Reading an antibody interface one variant at a time

The starting design is an antibody Fv that sits against a short helix and the neighbouring loops of its target, a glutamate synthase alpha subunit C-terminal domain-containing protein from a Candidatus Bathyarchaeota archaeon. All structures and binding effects here are computed, and only experiments could confirm them.

Target sequence: MQKNAGNRLGASMTGGKIIVSGVVDELMPTFTVDAMKKKTKVDDTFKAEGPFYVFLGDLAENGNGKLFISKANNPQLTKYDKFL

Starting design: VH: QVQLQESGPGLVKPSETLSLTCTVSGGSISIRNVSWGWIRQPPGKGLEWIGSISFRGGALYNPSLKSRVTISVDTSKNQFSLKMNSMTAADTAVYYCAREEMTPVRGSRGKFAFDFDYWGQGTLVTVSS VL: QSALTQPPSVSGAPGQRVAISCTGSSANIGAGYFVHWYQQLPRTAPKLLIYGNNNRPSGVPDRFSGSQSGTSASLVITGLQPEDEADYFCQSYDFSLEADVFGTGTKVTVL

Structure prediction before any mutation:
């Protein structure tokens, strides 16, 4: 989703991809920071422009789904830069 | 048990570059969800965060020091280091290396704590002619 | 100007309760960043005492407790003991500075 996201983003996620270009209220503790990406594929003809923080989870479900969260719209996530 | 140990010169001349190394033992420096930090403490004063780096090179620096500080990591030696240019008497301090852990917090809003859970014993660096 | 302000000192007799405040802003504690507390005994390195506002690491006595409200946090020591005489620092993240920030420090004296 390219809009804002509330709490419990990616809860019970086992795989796949969620893209948040807007503001994120909070992250589940079962997601871990994985990478920073300049863009990500939305469909065969369109890539969403980042940069995005990429989080991996839901780890409580042994999930390998990925959350792509806009850096520009989530300055509160800059604390993750030292874990990339 | 993870242990951290600072090493480097105890005396630095004004305008010169401080170079310190932190050796990590009892565990690998190449761990996700941690960062490796430098914190200093002038004698009789408080703690000042200098900066932190992940084993993959992602870093964040204290903006008041950023123009003269570089932190680097050498995974093959299980070490990370601090270089600070243009040292002055105001930079006299005990320098600590520390591990910053990304820790899940129970019953909270599903956020991570970013706490310094292991510290070196510190090394005094004096800036004097 | 420090992003997190603490009283310079507090004191109490053995067995008493002392509280240490950590006053922040909307850019740090008020933005929902956790507060951590460190104990520094004389001439030693800091040691993690409380993380995530109110969690005690293994080995930390339950007479140490933490809390957070609004833009401030507090460390409480009940049953004060002579070995609690130390400096105490709060720590958080400030998104406007893009920096980890430590409090100004509080010396606890046991009378």
């Amino acid at each position: 989703m390219q809009k804002n996201a509330g709490n419990r983003l990616g809860a019970s996620m086992t795989g796949g991809k969620i893209i948040v270009s807007g503001v994120v209220d909070e992250l589940m503790p079962t997601f871990t920071v994985d990478a920073m990406k300049k863009k990500t594929k939305v469909d065969d003809t369109f890539k969403a422009e980042g940069p995005f923080y990429v989080f991996l989870g839901d780890l409580a479900e042994n999930g390998n789904g990925k959350l792509f969260i806009s850096k520009a719209n989530n300055p509160q996530l800059t604390k993750y830069d030292k874990f990339l | 048990q993870v242990q951290l140990q600072e090493s480097g010169p105890g005396l630095v001349k004004p305008s010169e570059t401080l170079s310190l190394t932190c050796t990590v033992s009892g565990g690998s420096i190449s761990i996700r969800n941690v960062s490796w930090g430098w914190i200093r403490q002038p004698p009789g004063k408080g703690l000042e965060w200098i900066g932190s780096i992940s084993f993959r090179g992602g870093a964040l620096y204290n903006p008041s020091l950023k123009s003269r500080v570089t932190i680097s990591v050498d995974t093959s030696k299980n070490q990370f280091s601090l270089k600070m240019n243009s040292m002055t008497a105001a930079d006299t301090a005990v320098y600590y290396c520390a591990r910053e852990e990304m820790t899940p917090v129970r019953g909270s809003r599903g956020k991570f704590a970013f706490d310094f859970d292991y510290w070196g014993q510190g090394t005094l660096v004096t800036v004097s002619s | 100007q420090s992003a997190l302000t603490q009283p310079p000192s507090v004191s109490g007799a053995p067995g008493q309760r002392v509280a240490i405040s950590c006053t922040g802003s909307s850019a740090n504690i008020g933005a929902g960043y956790f507060v951590h507390w460190y104990q520094q005994l004389p001439r030693t390195a800091p040691k993690l005492l409380i993380y995530g506002n109110n969690n005690r690491p293994s080995g930390v006595p339950d007479r140490f407790s933490g809390s957070q409200s609004g833009t401030s946090a507090s460390l409480v020591i009940t049953g004060l003991q002579p070995e609690d005489e130390a400096d105490y620092f709060c720590q958080s993240y400030d998104f406007s500075l893009e920096a980890d920030v430590f409090g100004t420090g509080t010396k606890v004296t046991v009378l």

The prefixes H: and L: mark the antibody's heavy and light chains, each numbered sequentially, and residues without a prefix belong to the target. CDR-H2 hydrogen-bonds to the backbone of the target's tail, Lys82 to Leu84, while H:Glu100 and L:Asp100 form salt bridges with Lys82. CDR-H3 covers Pro29, Phe31, Tyr80 and Phe83, CDR-H1 reaches the strand carrying Thr32 and Asp34, and the light chain meets the helix at Gln76, Thr78 and Lys79. Each variant is compared with the working design, the best one so far.

The first variant combines L:Y93W and L:D100G in CDR-L3, and it ranks far lower. L:Tyr93 hydrogen-bonds to Thr78 and the Lys79 backbone, and L:Asp100 pairs with Lys82. Tryptophan lacks the hydroxyl and glycine lacks the charge, so either loss could matter. The variant has no reliable placement on the target, leaving its contacts unknown.

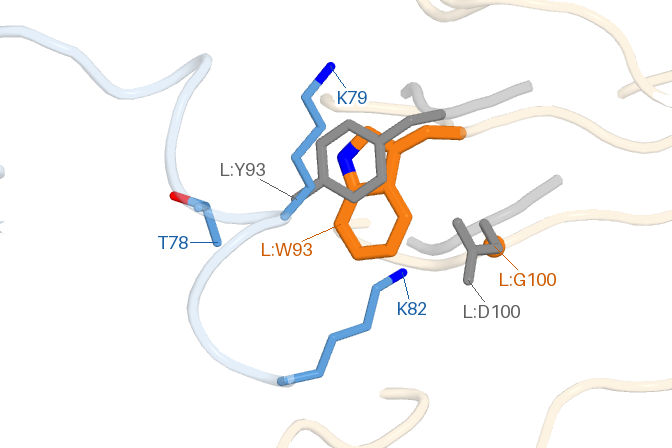
L:Y93W and L:D100G beside Thr78, Lys79 and Lys82, with old side chains gray, new ones orange and target residues blue. The close-ups each come from a single predicted structure, whose polar contacts are dashed; a bond that most other predictions lack is treated as absent in the text.

H:L60I in CDR-H2 with H:G110Y in CDR-H3 is predicted to impair binding. H:Leu60 lies against Lys82, and H:Gly110 only grazes the loop from Glu26 to Pro29. Isoleucine branches closer to the backbone than leucine and tyrosine adds a large ring, but the modelled complex is too uncertain to show how either fits.

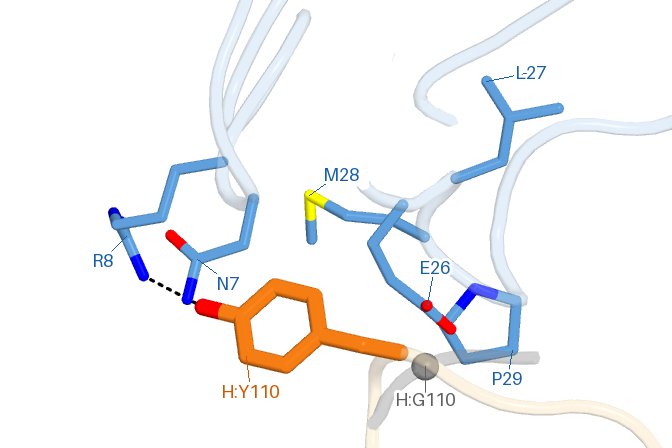
H:G110Y with the target loop from Glu26 to Pro29.

With H:S35N in CDR-H1 and H:G110V in CDR-H3, the design comes out far behind in the prediction. Little H:Ser35 nestles against Lys82 and Phe83, where asparagine may be too large, and valine restricts a flexible glycine position. No dependable arrangement emerges to test either idea.

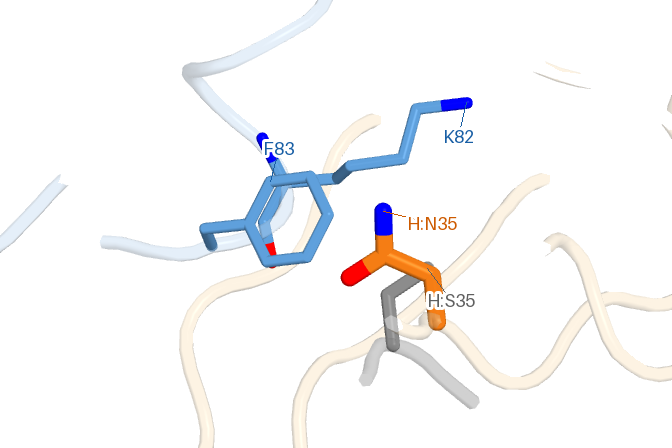
H:S35N next to Lys82 and Phe83.

The pair H:G58D and H:F112K is expected to give a weaker binder. In CDR-H2, H:Gly58 makes a backbone hydrogen bond with Leu84, which aspartate trades for simple contact. In CDR-H3, H:Phe112 rests on Pro29 and Phe31, whereas lysine merely brushes Thr32. H:Ser35 gains a bond to the Lys82 backbone, but H:Arg56 loses hold of Phe83 and Leu84, so the grip appears looser on both loop and tail.

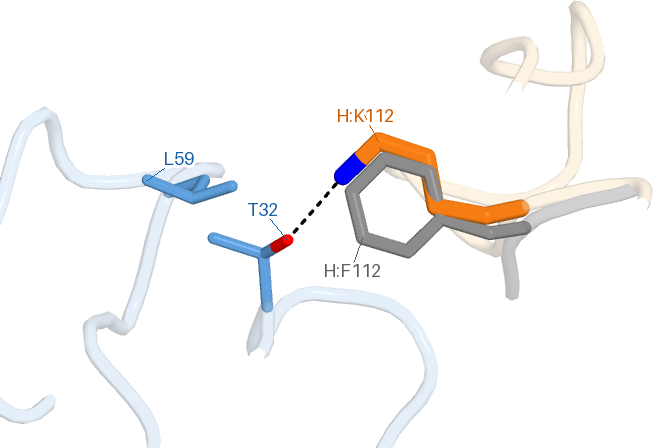
H:F112K near Thr32 and Leu59, with the old binder laid onto the new pose.

Next come H:K111P in CDR-H3 and L:Y33M in CDR-L1, which together rank higher. The lysine hardly reached Glu26 and Leu27, while proline settles against Leu27, Met28 and Pro29. Its nonpolar ring suits that stretch and may also steady CDR-H3. Methionine keeps contact with Gln76 but gives up the tyrosine's bond to that backbone and its contact with Lys79. Elsewhere L:Phe95 reaches Pro75, and L:Glu98 comes near the like-charged Asp81. Proline is a plausible source of the gain, though it is not tested alone. Both changes enter the working design.

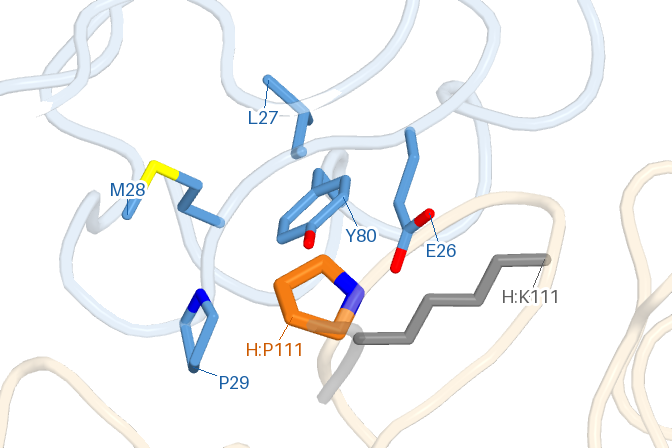
H:K111P beside Leu27, Met28 and Pro29.

H:R109G and H:F112L, both in CDR-H3, leave predicted binding about the same. H:Arg109, which now lies against Gln76, becomes a glycine that only skims Pro29. Leucine keeps the phenylalanine's contact with Pro29 but loses the one it now has with Tyr80. Neither large side chain seems essential here, and the working design stays as it is.

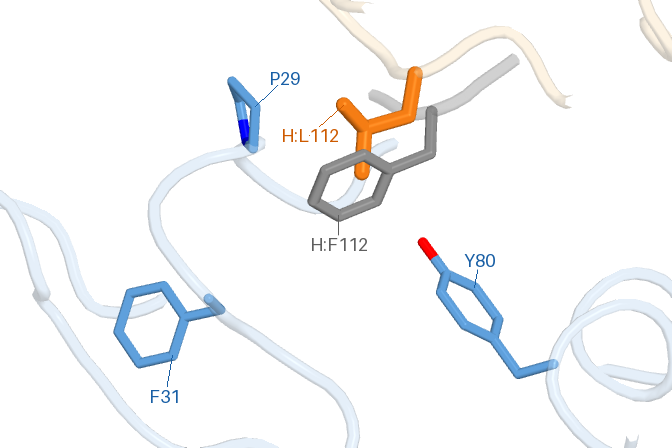
H:F112L with Pro29, Phe31 and Tyr80.

A variant carrying H:R56F, H:A59Y, L:Y93W and L:D100W is predicted to bind much more weakly. In CDR-H2, H:Arg56 bonds to the backbone at Asp34 and Phe83, and H:Ala59 sits at the edge of Asp81 and Lys82. Aromatic rings replace both, while the tryptophans remove the CDR-L3 hydroxyl and charge. The model cannot place this variant convincingly, perhaps because so much polar bonding gives way to bulk.

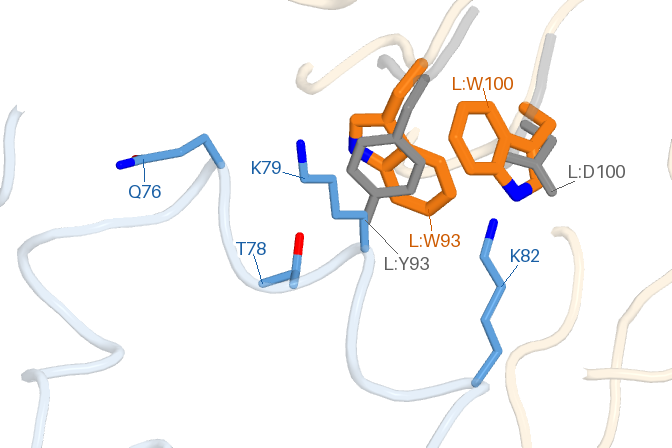
L:Y93W and L:D100W near Thr78, Lys79 and Lys82, with the variant laid onto the earlier design's pose.

Combining H:S52V, H:R56G, H:F112L and L:E98D ranks far lower, with no trustworthy complex to inspect. Valine enlarges a CDR-H2 serine that touches Lys82, glycine removes the arginine that bonds to the target backbone, and aspartate shortens a CDR-L3 side chain resting on Thr78. H:F112L was tolerated earlier, so suspicion falls mainly on the other changes.

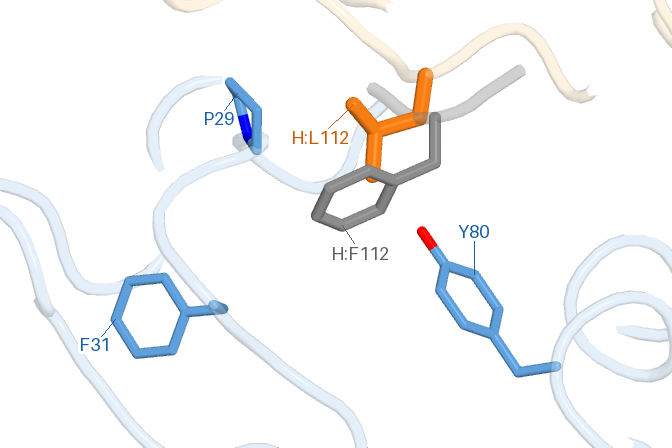
H:F112L near Pro29, Phe31 and Tyr80.

H:S54W, H:L60F, H:R109K and L:Y93R together are expected to make a much weaker binder. H:Ser54 in CDR-H2 lies close along the tail, bonding to the backbone of Lys82 and Leu84, so tryptophan may not fit. Phenylalanine adds bulk by Asp81 and Lys82, lysine replaces the arginine at Gln76, and L:Arg93 would bring positive charge toward Lys79. These remain guesses because the placement is unresolved.

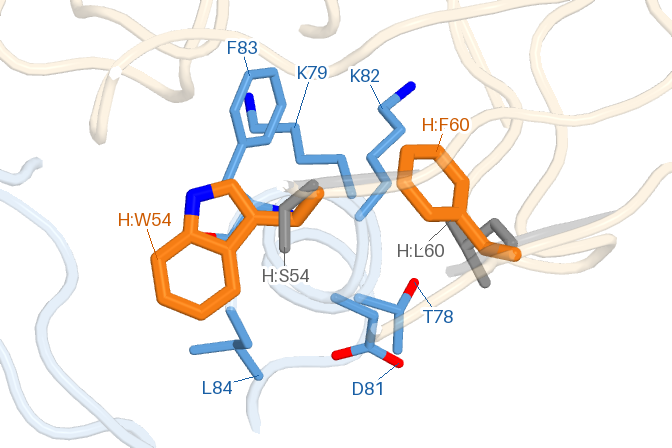
H:S54W and H:L60F beside Asp81 to Leu84, with the variant laid onto the earlier design's pose.

H:P104I in CDR-H3 and L:F95Y in CDR-L3 come out behind in the prediction. Isoleucine makes fuller contact with Pro29 than the proline did, and tyrosine touches Pro75 as phenylalanine did. The contacts do not explain the decline, though proline may help shape the loop.

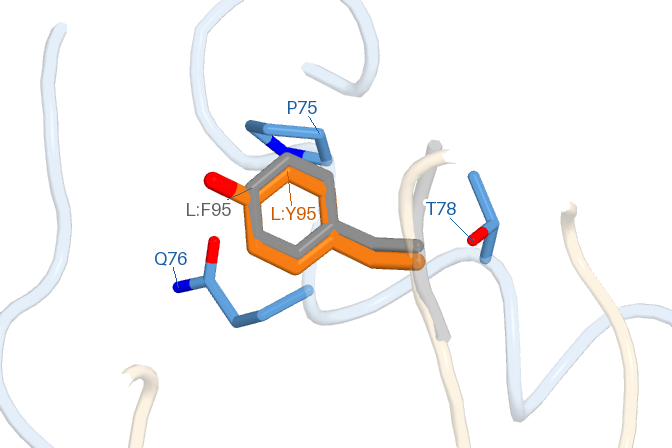
L:F95Y beside Pro75, Gln76 and Thr78.

Pairing H:R32S in CDR-H1 with H:F112Q leaves the ranking essentially unchanged. Serine loses the arginine's salt bridge with Asp34 and its bond to the Val33 backbone. Glutamine swaps nonpolar contact for hydrogen bonds to Tyr80 and the backbone of Pro29 and Phe31, and H:Ser35 gains a bond to the Lys82 backbone. Gains and losses may cancel. The variant is not kept, but it reveals polar partners around position H:112.

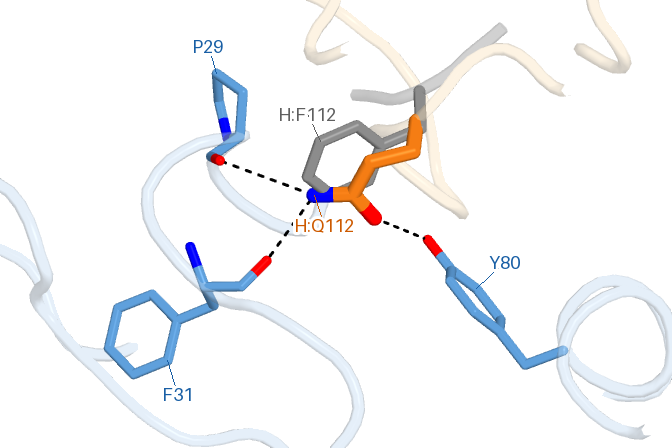
H:F112Q with Pro29, Phe31 and Tyr80.

The changes H:S35N and H:F112W are predicted to impair binding severely. Asparagine still touches Lys82 and Phe83, and tryptophan keeps Pro29 and Tyr80 while adding a bond to the Phe31 backbone. H:Glu100 loses contact with Phe83, which hardly accounts for so large a drop. Both variants containing H:S35N fare badly, suggesting limited room at that position.

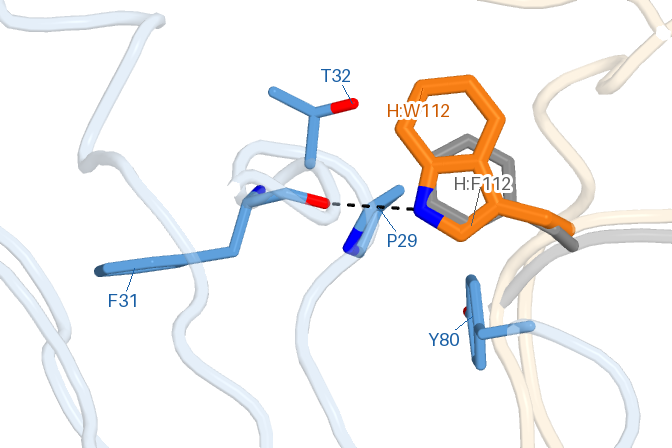
H:F112W among Pro29, Phe31, Thr32 and Tyr80.

With H:R32Y, H:S35Y, H:R56F and H:F112M, the design ranks far lower and finds no credible position on the target. Rings replace the arginines that engage Asp34 and the small serine beside Lys82 and Phe83, while methionine replaces the ring on Pro29 and Tyr80. Lost polar bonds and crowding are both plausible causes.

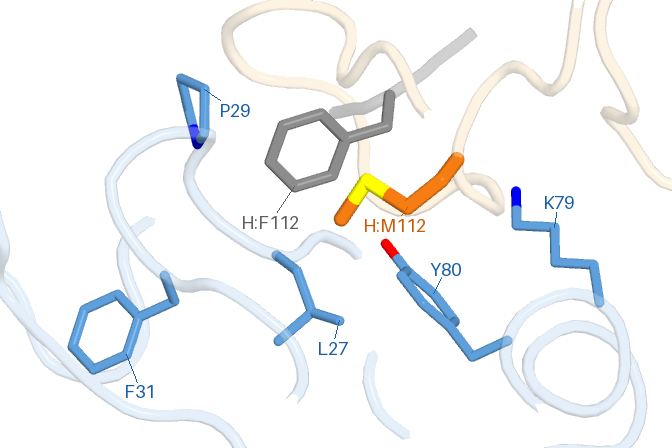
H:F112M near Pro29, Phe31 and Tyr80, with the variant laid onto the earlier design's pose.

H:A59S with H:F112H is predicted to bind more tightly. Where alanine scarcely met the target, serine makes a backbone-to-backbone hydrogen bond with Asp81. Histidine stays against Tyr80 and adds hydrogen bonds to that residue and to the backbone of Pro29 and Phe31. It seems to unite the flat ring of phenylalanine with the polar bonding seen for glutamine. H:Ser35 also bonds to the Lys82 backbone. The credit is shared, and both changes are carried forward.

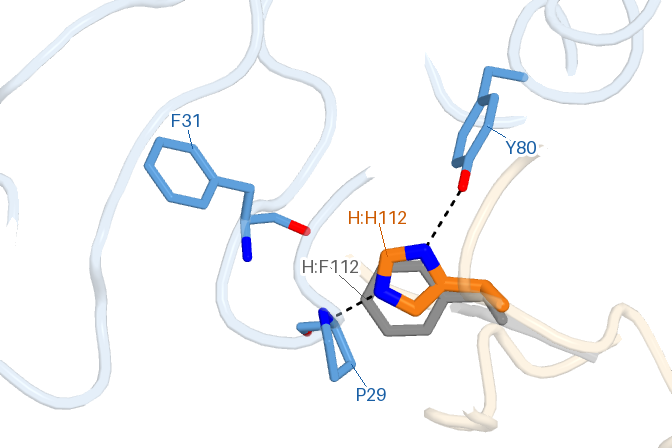
H:F112H beside Pro29, Phe31 and Tyr80.

H:G107M, H:S108M and H:F114W in CDR-H3, joined by L:F95L, come out far behind in the prediction. Of the methionines, which replace residues at the fringe near Glu26, only H:Met107 makes steady contact. Leucine touches Gln76 in place of Pro75. Tryptophan meets Lys79, Tyr80 and Phe83 just as H:Phe114 did, but the bonding around it shifts. H:Glu100 gains a salt bridge with Lys79, while H:Ser35 loses its bond to Lys82 and H:Ser54 keeps only an altered bond there, losing Leu84. The larger ring may be pushing the tail out of alignment.

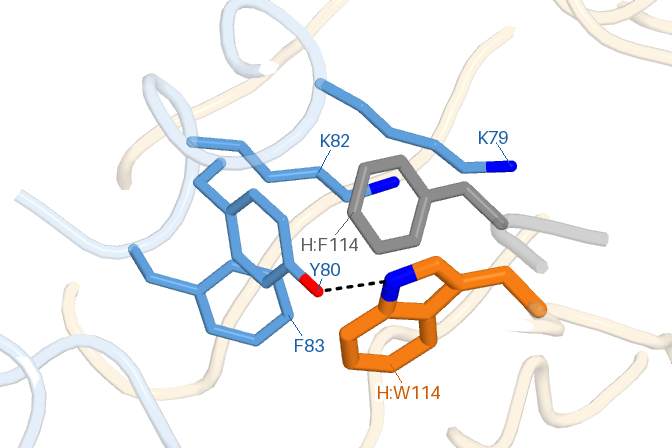
H:F114W among Lys79, Tyr80, Lys82 and Phe83.

The set H:T103I, H:V105T and H:G110Y in CDR-H3, plus L:F95Y, is expected to give a stronger binder. Position H:103 stays clear of the target, and H:105 still only grazes Pro29. H:Tyr110, however, lies against Gln76 and Leu77 and makes a backbone hydrogen bond with Lys79, where glycine was barely in reach. L:Tyr95 covers Gln76 as well as Pro75, H:Pro104 closes on Pro29, and H:Arg109 pairs its backbone with that of Leu27. Fuller coverage of the helix probably helps. Each tyrosine appeared earlier in a lower-ranking variant, so companions and context evidently matter. All four changes join the working design.

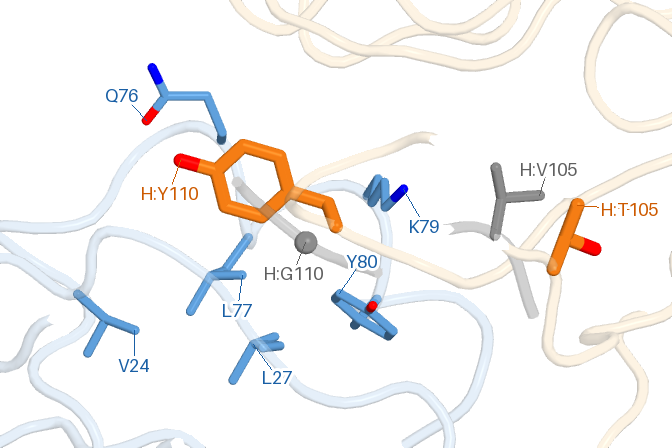
H:G110Y and H:V105T with Leu27, Gln76, Leu77, Lys79 and Tyr80.

H:L60I together with H:H112N ranks lower. Isoleucine keeps the leucine's contacts with Asp81 and Lys82. Asparagine keeps the histidine's bonds to Lys79 and Tyr80 but lets go of Pro29 and Phe31, and H:Pro104 also leaves Pro29. It may be too short to bridge helix and loop, although H:L60I, now present in two lower-ranking variants, could contribute.

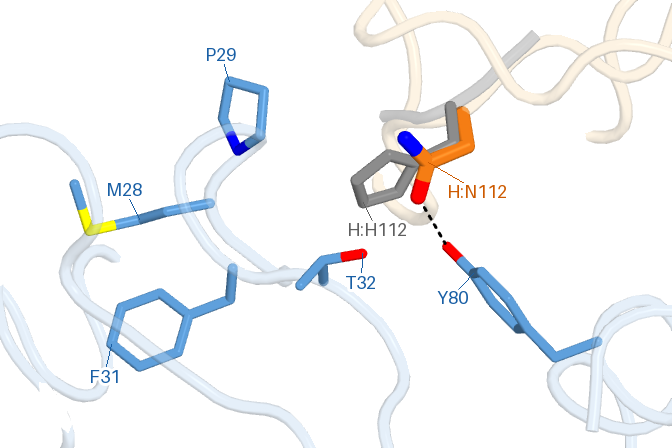
H:H112N near Pro29, Phe31 and Tyr80.

H:S54G in CDR-H2 with H:E101M in CDR-H3 comes out level in the prediction. Glycine preserves the backbone bond with Lys82 but loses the serine's contacts with Phe83 and Leu84. The glutamate only brushed Phe83, and methionine makes no lasting contact. H:Ser35 loses its bond to Lys82 and H:Glu100 its contact with Phe83, so the contacts do not explain the even result. The working design is retained.

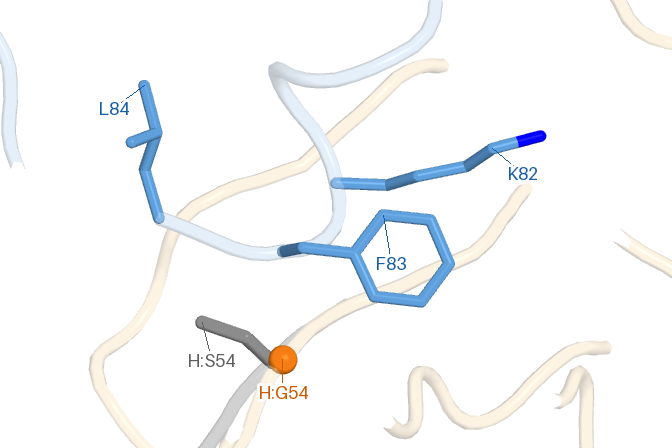
H:S54G beside Lys82, Phe83 and Leu84.

The best design overall carries H:A59S, H:T103I, H:V105T, H:G110Y, H:K111P, H:F112H, L:Y33M and L:F95Y. It ranks far higher than the start, and its interface is predicted with moderate confidence.

Final design: VH: QVQLQESGPGLVKPSETLSLTCTVSGGSISIRNVSWGWIRQPPGKGLEWIGSISFRGGSLYNPSLKSRVTISVDTSKNQFSLKMNSMTAADTAVYYCAREEMIPTRGSRYPHAFDFDYWGQGTLVTVSS VL: QSALTQPPSVSGAPGQRVAISCTGSSANIGAGMFVHWYQQLPRTAPKLLIYGNNNRPSGVPDRFSGSQSGTSASLVITGLQPEDEADYFCQSYDYSLEADVFGTGTKVTVL

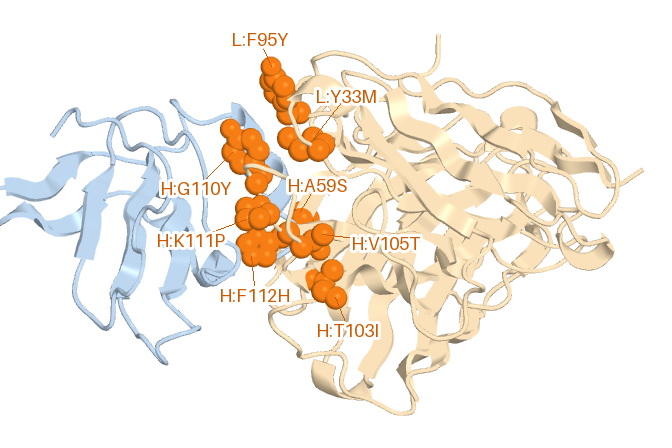
The whole final complex, with the target pale blue, the binder pale orange and side chains that differ from the start as orange spheres.

For this target, the predictions favor a binder that holds the tail closely and spans the helix and the Pro29 loop. At the tail, they favor acidic partners for Lys82 at H:100 and L:100, small residues at H:35, H:52, H:54 and H:58, and arginine at H:56 to bond with the target backbone. Along the helix, they favor tyrosine at L:93 for Thr78 and Lys79, phenylalanine at H:114 against Tyr80 and Phe83, and, in the final context, tyrosines at H:110 and L:95 over Pro75 to Leu77. At the loop, they favor proline at H:111 and a compact, hydrogen-bonding ring at H:112 linking Pro29 and Phe31 to Tyr80.

The changes to avoid are added bulk beside the tail, tryptophan at H:112 or H:114, and removal of the polar groups at H:56, L:93 and L:100. Every variant altered several positions at once, so these preferences are inferences from combinations.